# Shaping a minibinder for an HxlR-type protein

The target is an HTH hxlR-type domain-containing protein from Actinomycetota. The site is mostly helical, with a hydrophobic patch bordered by polar and charged residues.

Target sequence: MEVTVSSCDVREVLDLVADKWSLFIVANLSDGPRRFTELKRAVDGVSQRMLTVTLRRLERDGILLRTVHAVMPPHVTYELTPLGTSLLHAAAPLIAWSNGNLEQVAAARAAYDAG

The starting minibinder has 73 residues and meets this site mainly through its second helix and two strands.

Starting sequence: SADTEIRPITVPWEFEGVTYELRLYVRVPKGGEAEASLARKLAEAQRIAEEGPLAFLAVMLQSMENYRELLAQ

Here is the predicted structure of the unmutated complex.
């Protein structure tokens, strides 16, 4: 029996949660499909380049589905896969914890830096 | 913008049987419109928290970016 090296490890999956733009994008897809320009408008501060790169990575990792709608004129939407929705569910308690403790973390940091 | 400021609001959010009391940082205009804007932002945040708990995560993430901006001032 030979052990093979996985092409994706748990650290790479956790990096999705740590990435600034990935969680913003995933959260903004939580209530339905969106076009690129809608996402760019919803995710404050993201550049077109960063949005393009991040959407490609999320598609590659199976977190979202990119659909080309063959209508006139054609258009593209992005939406969460079931895997993407489950990722957001898994991250939600951590996001809430971070939000609820920002001031306490800031106070601790300030105390450390003063000493 | 120079004509806005970041103000806190407190919003309850329930997720999978757990209740969180969240402190959100929202952008409002400076001056006499500030309190009306805060009231509208609070009401909208409460609505999203109740009706779209996953969508509310985008609100939380924006709040954390606003807090970072507030600390940088």
């Amino acid at each position: 029996m030979e052990v093979t090296v996985s092409s994706c490890d748990v650290r790479e999956v956790l990096d999705l949660v740590a990435d600034k733009w990935s969680l913003f994008i995933v959260a903004n897809l939580s209530d339905g499909p969106r076009r690129f320009t809608e996402l760019k408008r919803a995710v404050d501060g993201v550049s077109q380049r960063m949005l393009t790169v991040t959407l490609r990575r999320l598609e590659r990792d199976g977190i979202l589905l990119r659909t080309v709608h063959a209508v006139m004129p054609p258009h593209v939407t992005y939406e969460l896969t079931p895997l993407g929705t489950s990722l957001l569910h898994a991250a939600a308690p951590l996001i809430a914890w971070s939000n609820g403790n920002l001031e306490q973390v800031a106070a601790a940091r300030a105390a450390y830096d003063a000493g | 913008s120079a004509d806005t400021e970041i103000r806190p609001i407190t919003v309850p959010w329930e997720f999978e049987g757990v209740t969180y009391e969240l402190r959100l940082y929202v952008r409002v205009p400076k001056g006499g419109e500030a309190e009306a804007s805060l009231a509208r932002k609070l009401a909208e945040a409460q609505r999203i928290a109740e009706e779209g708990p996953l969508a509310f995560l985008a609100v939380m993430l924006q709040s954390m970016e606003n807090y970072r901006e507030l600390l940088a001032q």

Each candidate adds mutations to the parent, meaning the best design so far. All structures and binding outcomes here are computed predictions, and none comes from an experiment.

## 1. D3N and Y67H

Is the D3N/Y67H candidate predicted to bind more strongly than the starting design?

Prediction: No, more weakly. Binder Y67, on helix 2, rests against target L102 and E103, while loop residue D3 makes no lasting contact. The candidate cannot be placed reliably on the target, so the cause is unclear.

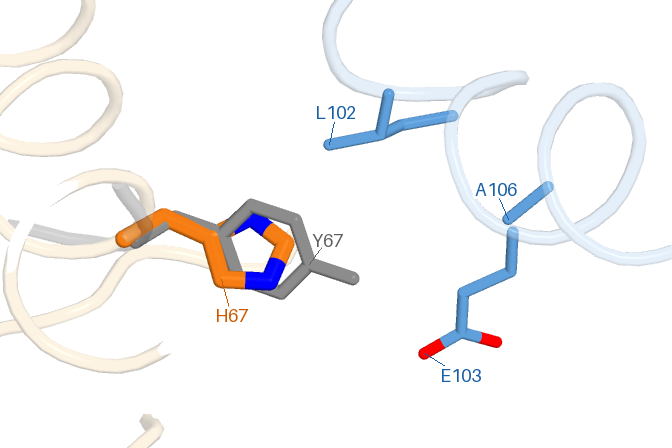
Y67H near target L102, E103 and A106, with the old side chain gray, the new one orange and target residues blue. Throughout, dashed lines are the polar contacts of just the one model drawn; some don't hold up in repeat predictions, and the text doesn't count them.

## 2. E21I and L61F

Is modelled binding enhanced by E21I with L61F?

Prediction: Yes, enhanced. On helix 2, F61 keeps leucine's contacts with target L23, F24 and I95 and adds A27, suggesting that the ring fills this hydrophobic patch better. However, I21 on strand 2 now grazes target G100, and binder Q62 gains a hydrogen bond to target D44, so the credit cannot be assigned. Both mutations carry forward.

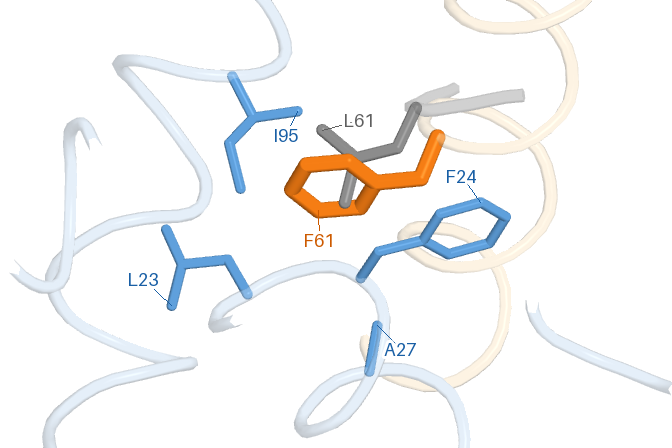
L61F beside target L23, F24, A27 and I95.

## 3. W13F and F15G

Should we expect W13F and F15G to boost binding?

Prediction: No, expect a steep decline. On strand 1, W13 covers target A92 and A96, and F15 covers H89, A92 and P93. Shrinking one ring system and deleting the other probably strips away hydrophobic contact, and no convincing complex emerges.

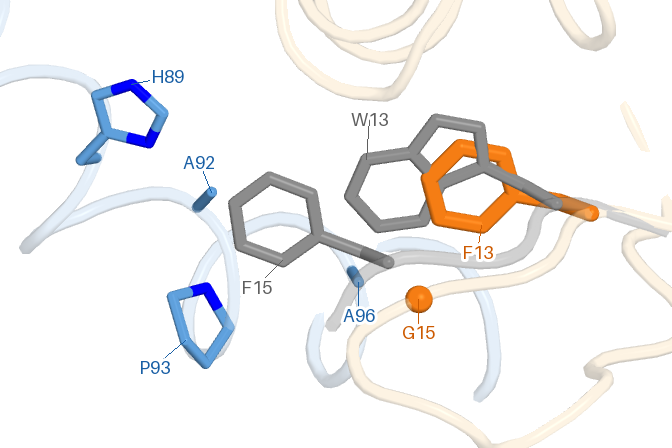
W13F and F15G with target H89, A92, P93 and A96.

## 4. F15D and A55Y

Is F15D/A55Y a stronger predicted binder than the parent?

Prediction: No, far weaker. Aspartate puts a charge where F15 meets target H89, A92 and P93, and tyrosine adds bulk where A55, on helix 2, skims target S30 and D31. Either could explain why the candidate finds no dependable fit.

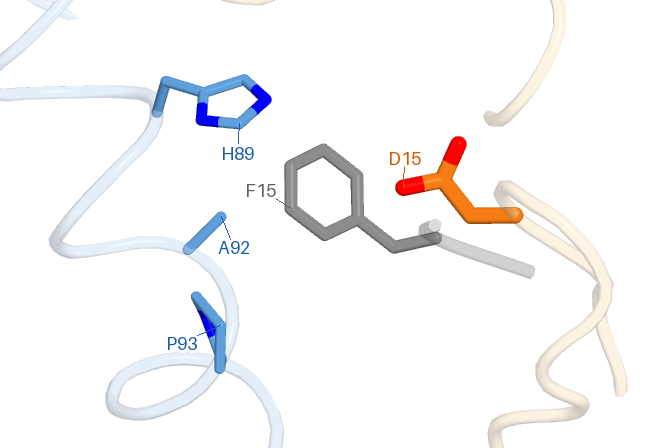
F15D, overlaid on the parent's pose, near target H89, A92 and P93.

## 5. R23N, L54W and A58K

Do R23N, L54W and A58K enhance computed binding?

Prediction: No, it is greatly diminished. R23N removes the charge behind strand 2's salt bridge to target E103. On helix 2, larger side chains may crowd the places where L54 meets target L88 and H89 and A58 meets target A27 and N28. The new arrangement is uncertain.

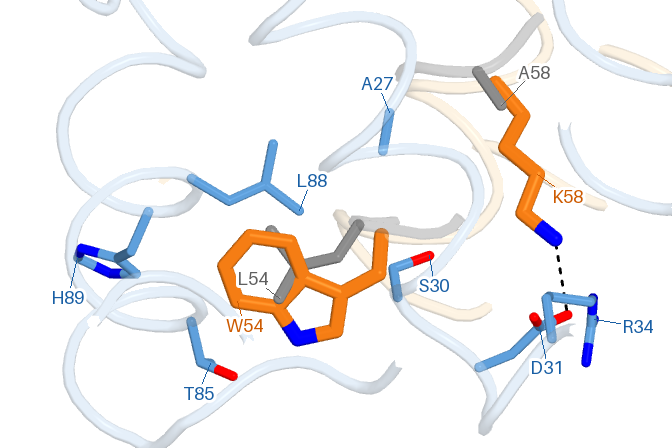
L54W and A58K near target A27, S30, L88 and H89.

## 6. Y25R and M60E

Should we expect a boost from Y25R and M60E?

Prediction: No, expect a large drop. Strand 2 loses the tyrosine that hydrogen-bonds to target E103. On helix 2, glutamate replaces a methionine lying against target I95 and A96, where burying a charge is probably costly. No reliable placement results.

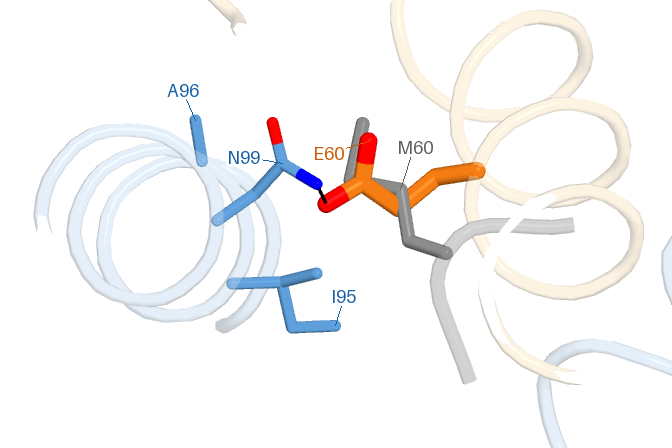
M60E beside target I95, A96 and N99.

## 7. L57N, M64E and Y67F

Do L57N, M64E and Y67F make a stronger predicted binder?

Prediction: No, a much weaker one. Along helix 2, L57 sits against target L88, A92 and I95, M64 brushes target I95 and N99, and Y67 meets target L102. Making the first two polar plausibly spoils this hydrophobic face, though the candidate's own contacts are unresolved.

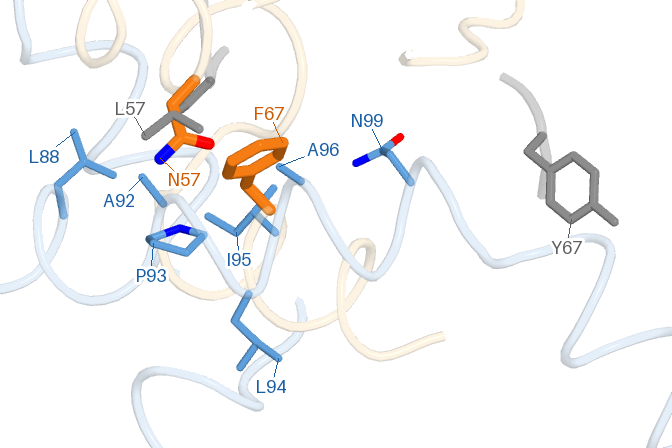
L57N and Y67F, overlaid on the parent's pose, with target L88, A92, I95 and N99.

## 8. M64L and Y67R

Is predicted binding enhanced by M64L with Y67R?

Prediction: No, essentially unaltered. Binder L64 settles against target N99, which methionine only brushes. R67 keeps the contact with target L102 and adds a salt bridge to E103. These contacts bring no net gain, and the parent stays.

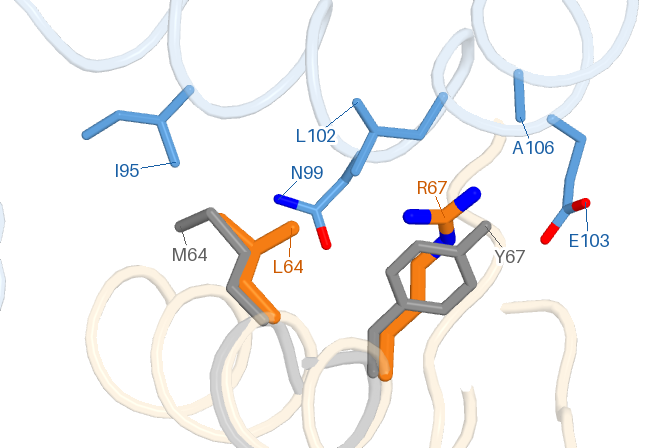
M64L and Y67R near target I95, N99, L102 and E103.

## 9. Y20F and L54S

Should we expect Y20F and L54S to improve binding?

Prediction: No, expect a sharp decline. Y20, on strand 2, lies against target P93 and A96, and phenylalanine preserves its ring. Serine gives up most of the side chain that L54 presents to target L88 and H89. That looks costlier, but neither mutation is tested alone and the modelled complex is unreliable.

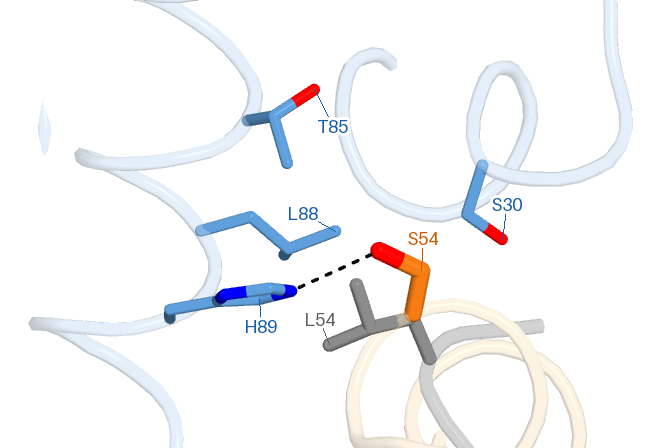
L54S with target S30, T85, L88 and H89.

## 10. L54H and A55T

Is L54H/A55T computed to bind more strongly than the parent?

Prediction: No, more weakly. Binder H54 still meets target L88 and H89, adding a hydrogen bond to H89 and a backbone hydrogen bond with S30. T55, like alanine, only skims target S30 and D31. The contacts do not explain the loss, though burying polar groups may cost more than the bonds repay.

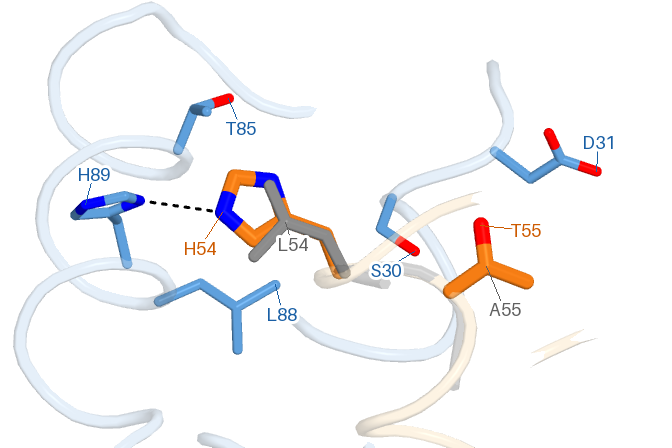
L54H and A55T near target S30, D31, L88 and H89.

## 11. M60E and F61L

Do M60E and F61L enhance modelled binding?

Prediction: No, it is severely diminished. Glutamate again brings charge toward target I95 and A96, while position 61 loses the ring that meets target L23, F24, A27 and I95. Both may contribute, and the binder has no well-defined position.

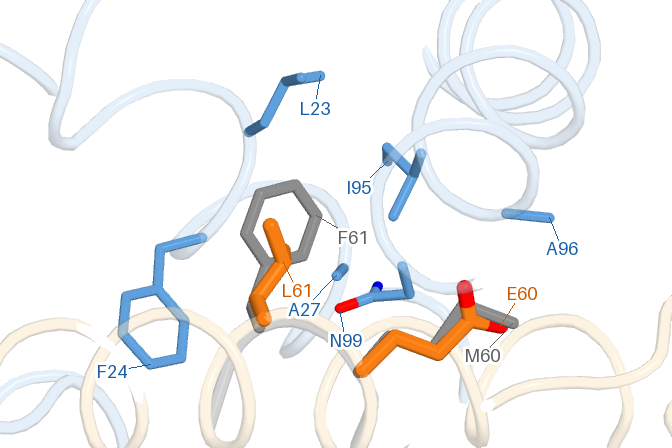
M60E and F61L with target L23, F24, A27, I95 and A96.

## 12. L57M, M60L and F61W

Should we expect L57M, M60L and F61W to boost binding?

Prediction: No, expect a decline. M57 retains leucine's partners, and L60 adds target N99. W61 loses target A27 but reaches K20, hydrogen-bonding to its backbone. These contacts offer no clear explanation, but staying hydrophobic is apparently not enough.

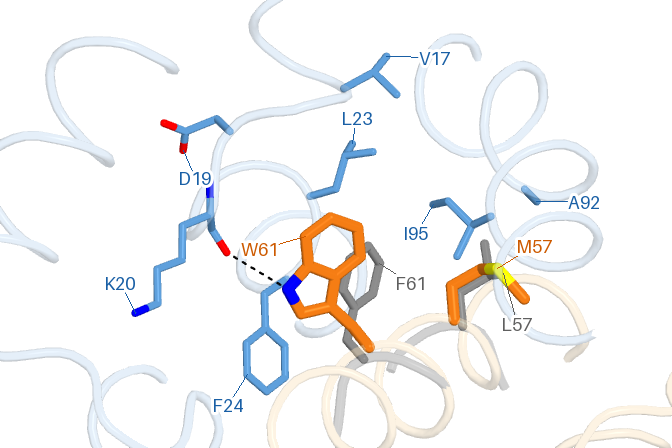
F61W and L57M near target K20, L23, F24, A92 and I95.

## 13. A58L and F61L

Is A58L/F61L a stronger predicted binder than the parent?

Prediction: No, weaker. L58 keeps alanine's contacts with target A27 and N28, but L61 loses target A27 and I95. Binder F15 and L57 also lose target A92, and Q62 loses its hydrogen bond to target D44. The interface seems to loosen, despite a new salt bridge from binder E65 to target K20.

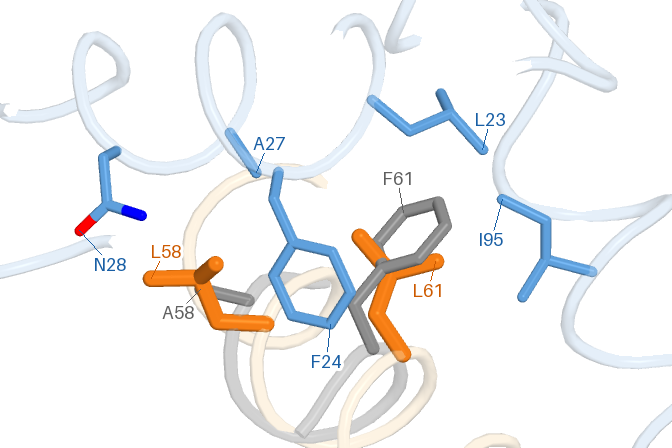
A58L and F61L beside target L23, F24, A27, N28 and I95.

## 14. R23N, M64S and Y67F

Is computed binding enhanced by R23N, M64S and Y67F?

Prediction: No, greatly diminished. The binder gives up its salt bridge to target E103, shortens a side chain near target I95 and N99, and drops a hydroxyl from the ring meeting target L102. Without a trustworthy complex or single mutants, these effects cannot be separated.

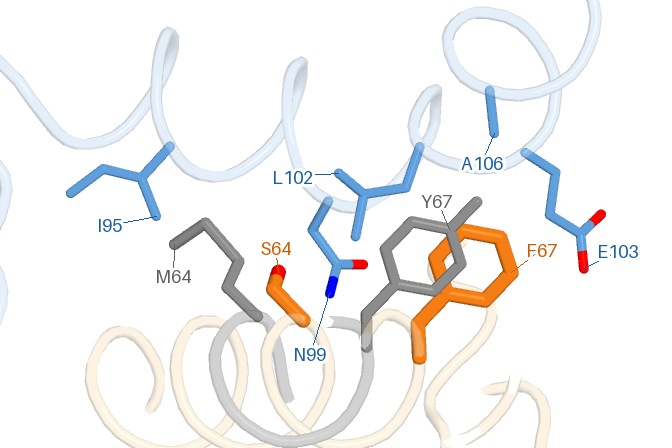
M64S and Y67F with target I95, N99, L102 and E103.

## 15. L24I, M60I and Y67R

Should we expect a boost from L24I, M60I and Y67R?

Prediction: Yes, a boost is likely. I24, on strand 2, still grazes target N99, I60 keeps target I95 but releases A96, and R67 retains target L102. Nearby, binder L22 gains contact with target N99, and binder R23 trades packing against E103 for a backbone hydrogen bond with N99. The strand may therefore sit better. All three mutations carry forward.

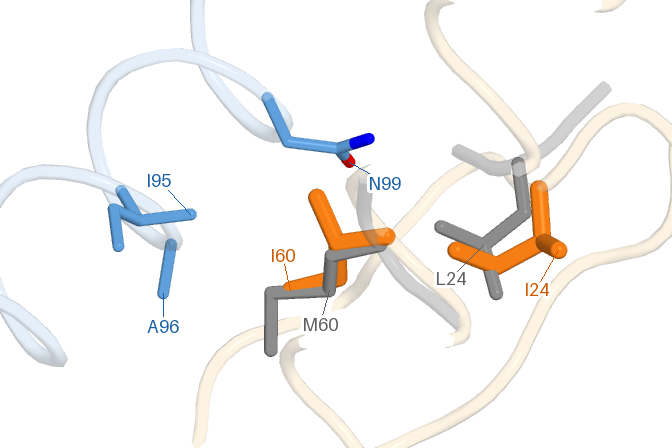
L24I and M60I near target I95, A96 and N99.

## 16. A55R and E65I

Is A55R/E65I predicted to bind more strongly than the parent?

Prediction: Yes, more strongly. R55 keeps the parent's backbone hydrogen bond with target S30 and adds a salt bridge to D31. Farther along helix 2, E65 only brushes target K20, F24 and D44, whereas I65 rests against D44. Adding a positive charge and removing a negative one may both suit these acidic loop residues. Both mutations are kept.

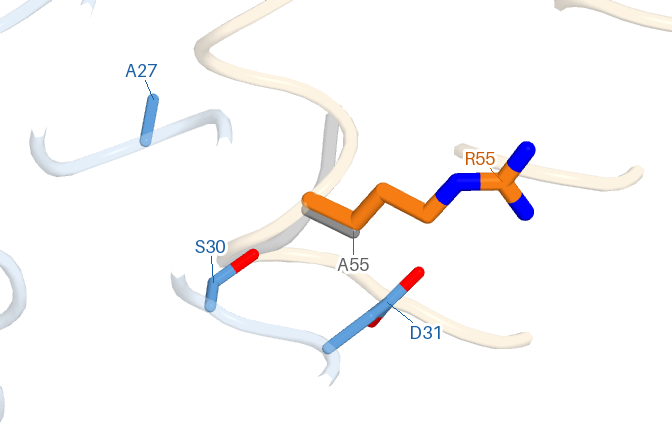
A55R beside target A27, S30 and D31.

## 17. W13Y, I60M and F61L

Do W13Y, I60M and F61L enhance predicted binding?

Prediction: No, it is sharply diminished. Y13 keeps target A96 but loses A92, M60 regains target A96, and L61 meets the same residues as phenylalanine. Hydrogen bonds from binder R23 and Q62 to target N99 and D44, respectively, also disappear, suggesting a wider shift in fit.

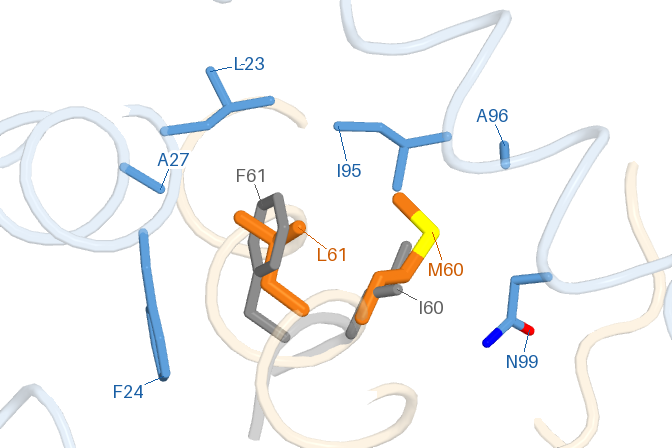
I60M and F61L with target L23, F24, I95 and A96.

## What this target wants

The best design is candidate 16, which carries E21I, L24I, A55R, M60I, L61F, E65I and Y67R and is predicted to bind far better than the start.

Final sequence: SADTEIRPITVPWEFEGVTYILRIYVRVPKGGEAEASLARKLAEAQRIAEEGPLRFLAVIFQSMINRRELLAQ

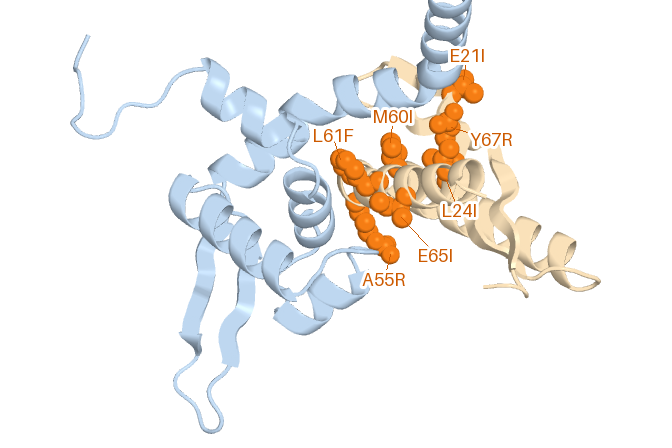
The final complex, with the target pale blue, the binder pale orange and side chains that differ from the start as orange spheres.

The predictions favor a hydrophobic face on binder helix 2: leucines at 54 and 57 against target L88, a small alanine at 58 against A27, isoleucine at 60 against I95, and phenylalanine at 61 against L23, F24 and I95. Alongside it, they favor the large aromatics W13, F15 and Y20 over the target helix from H89 to A96.

Around the rim, the favored partners are mostly polar. Binder R23 pairs with target E103 and N99, R55 with target D31, and Q62 with target D44, which the uncharged I65 also touches. Position 67 accommodates tyrosine or arginine.

The predictions disfavor candidates that shrink the strand 1 aromatics, put polar or charged side chains at 15, 54, 57, 58 or 60, or replace R23 or F61. Because every candidate combines mutations, these preferences are inferences about each position's role.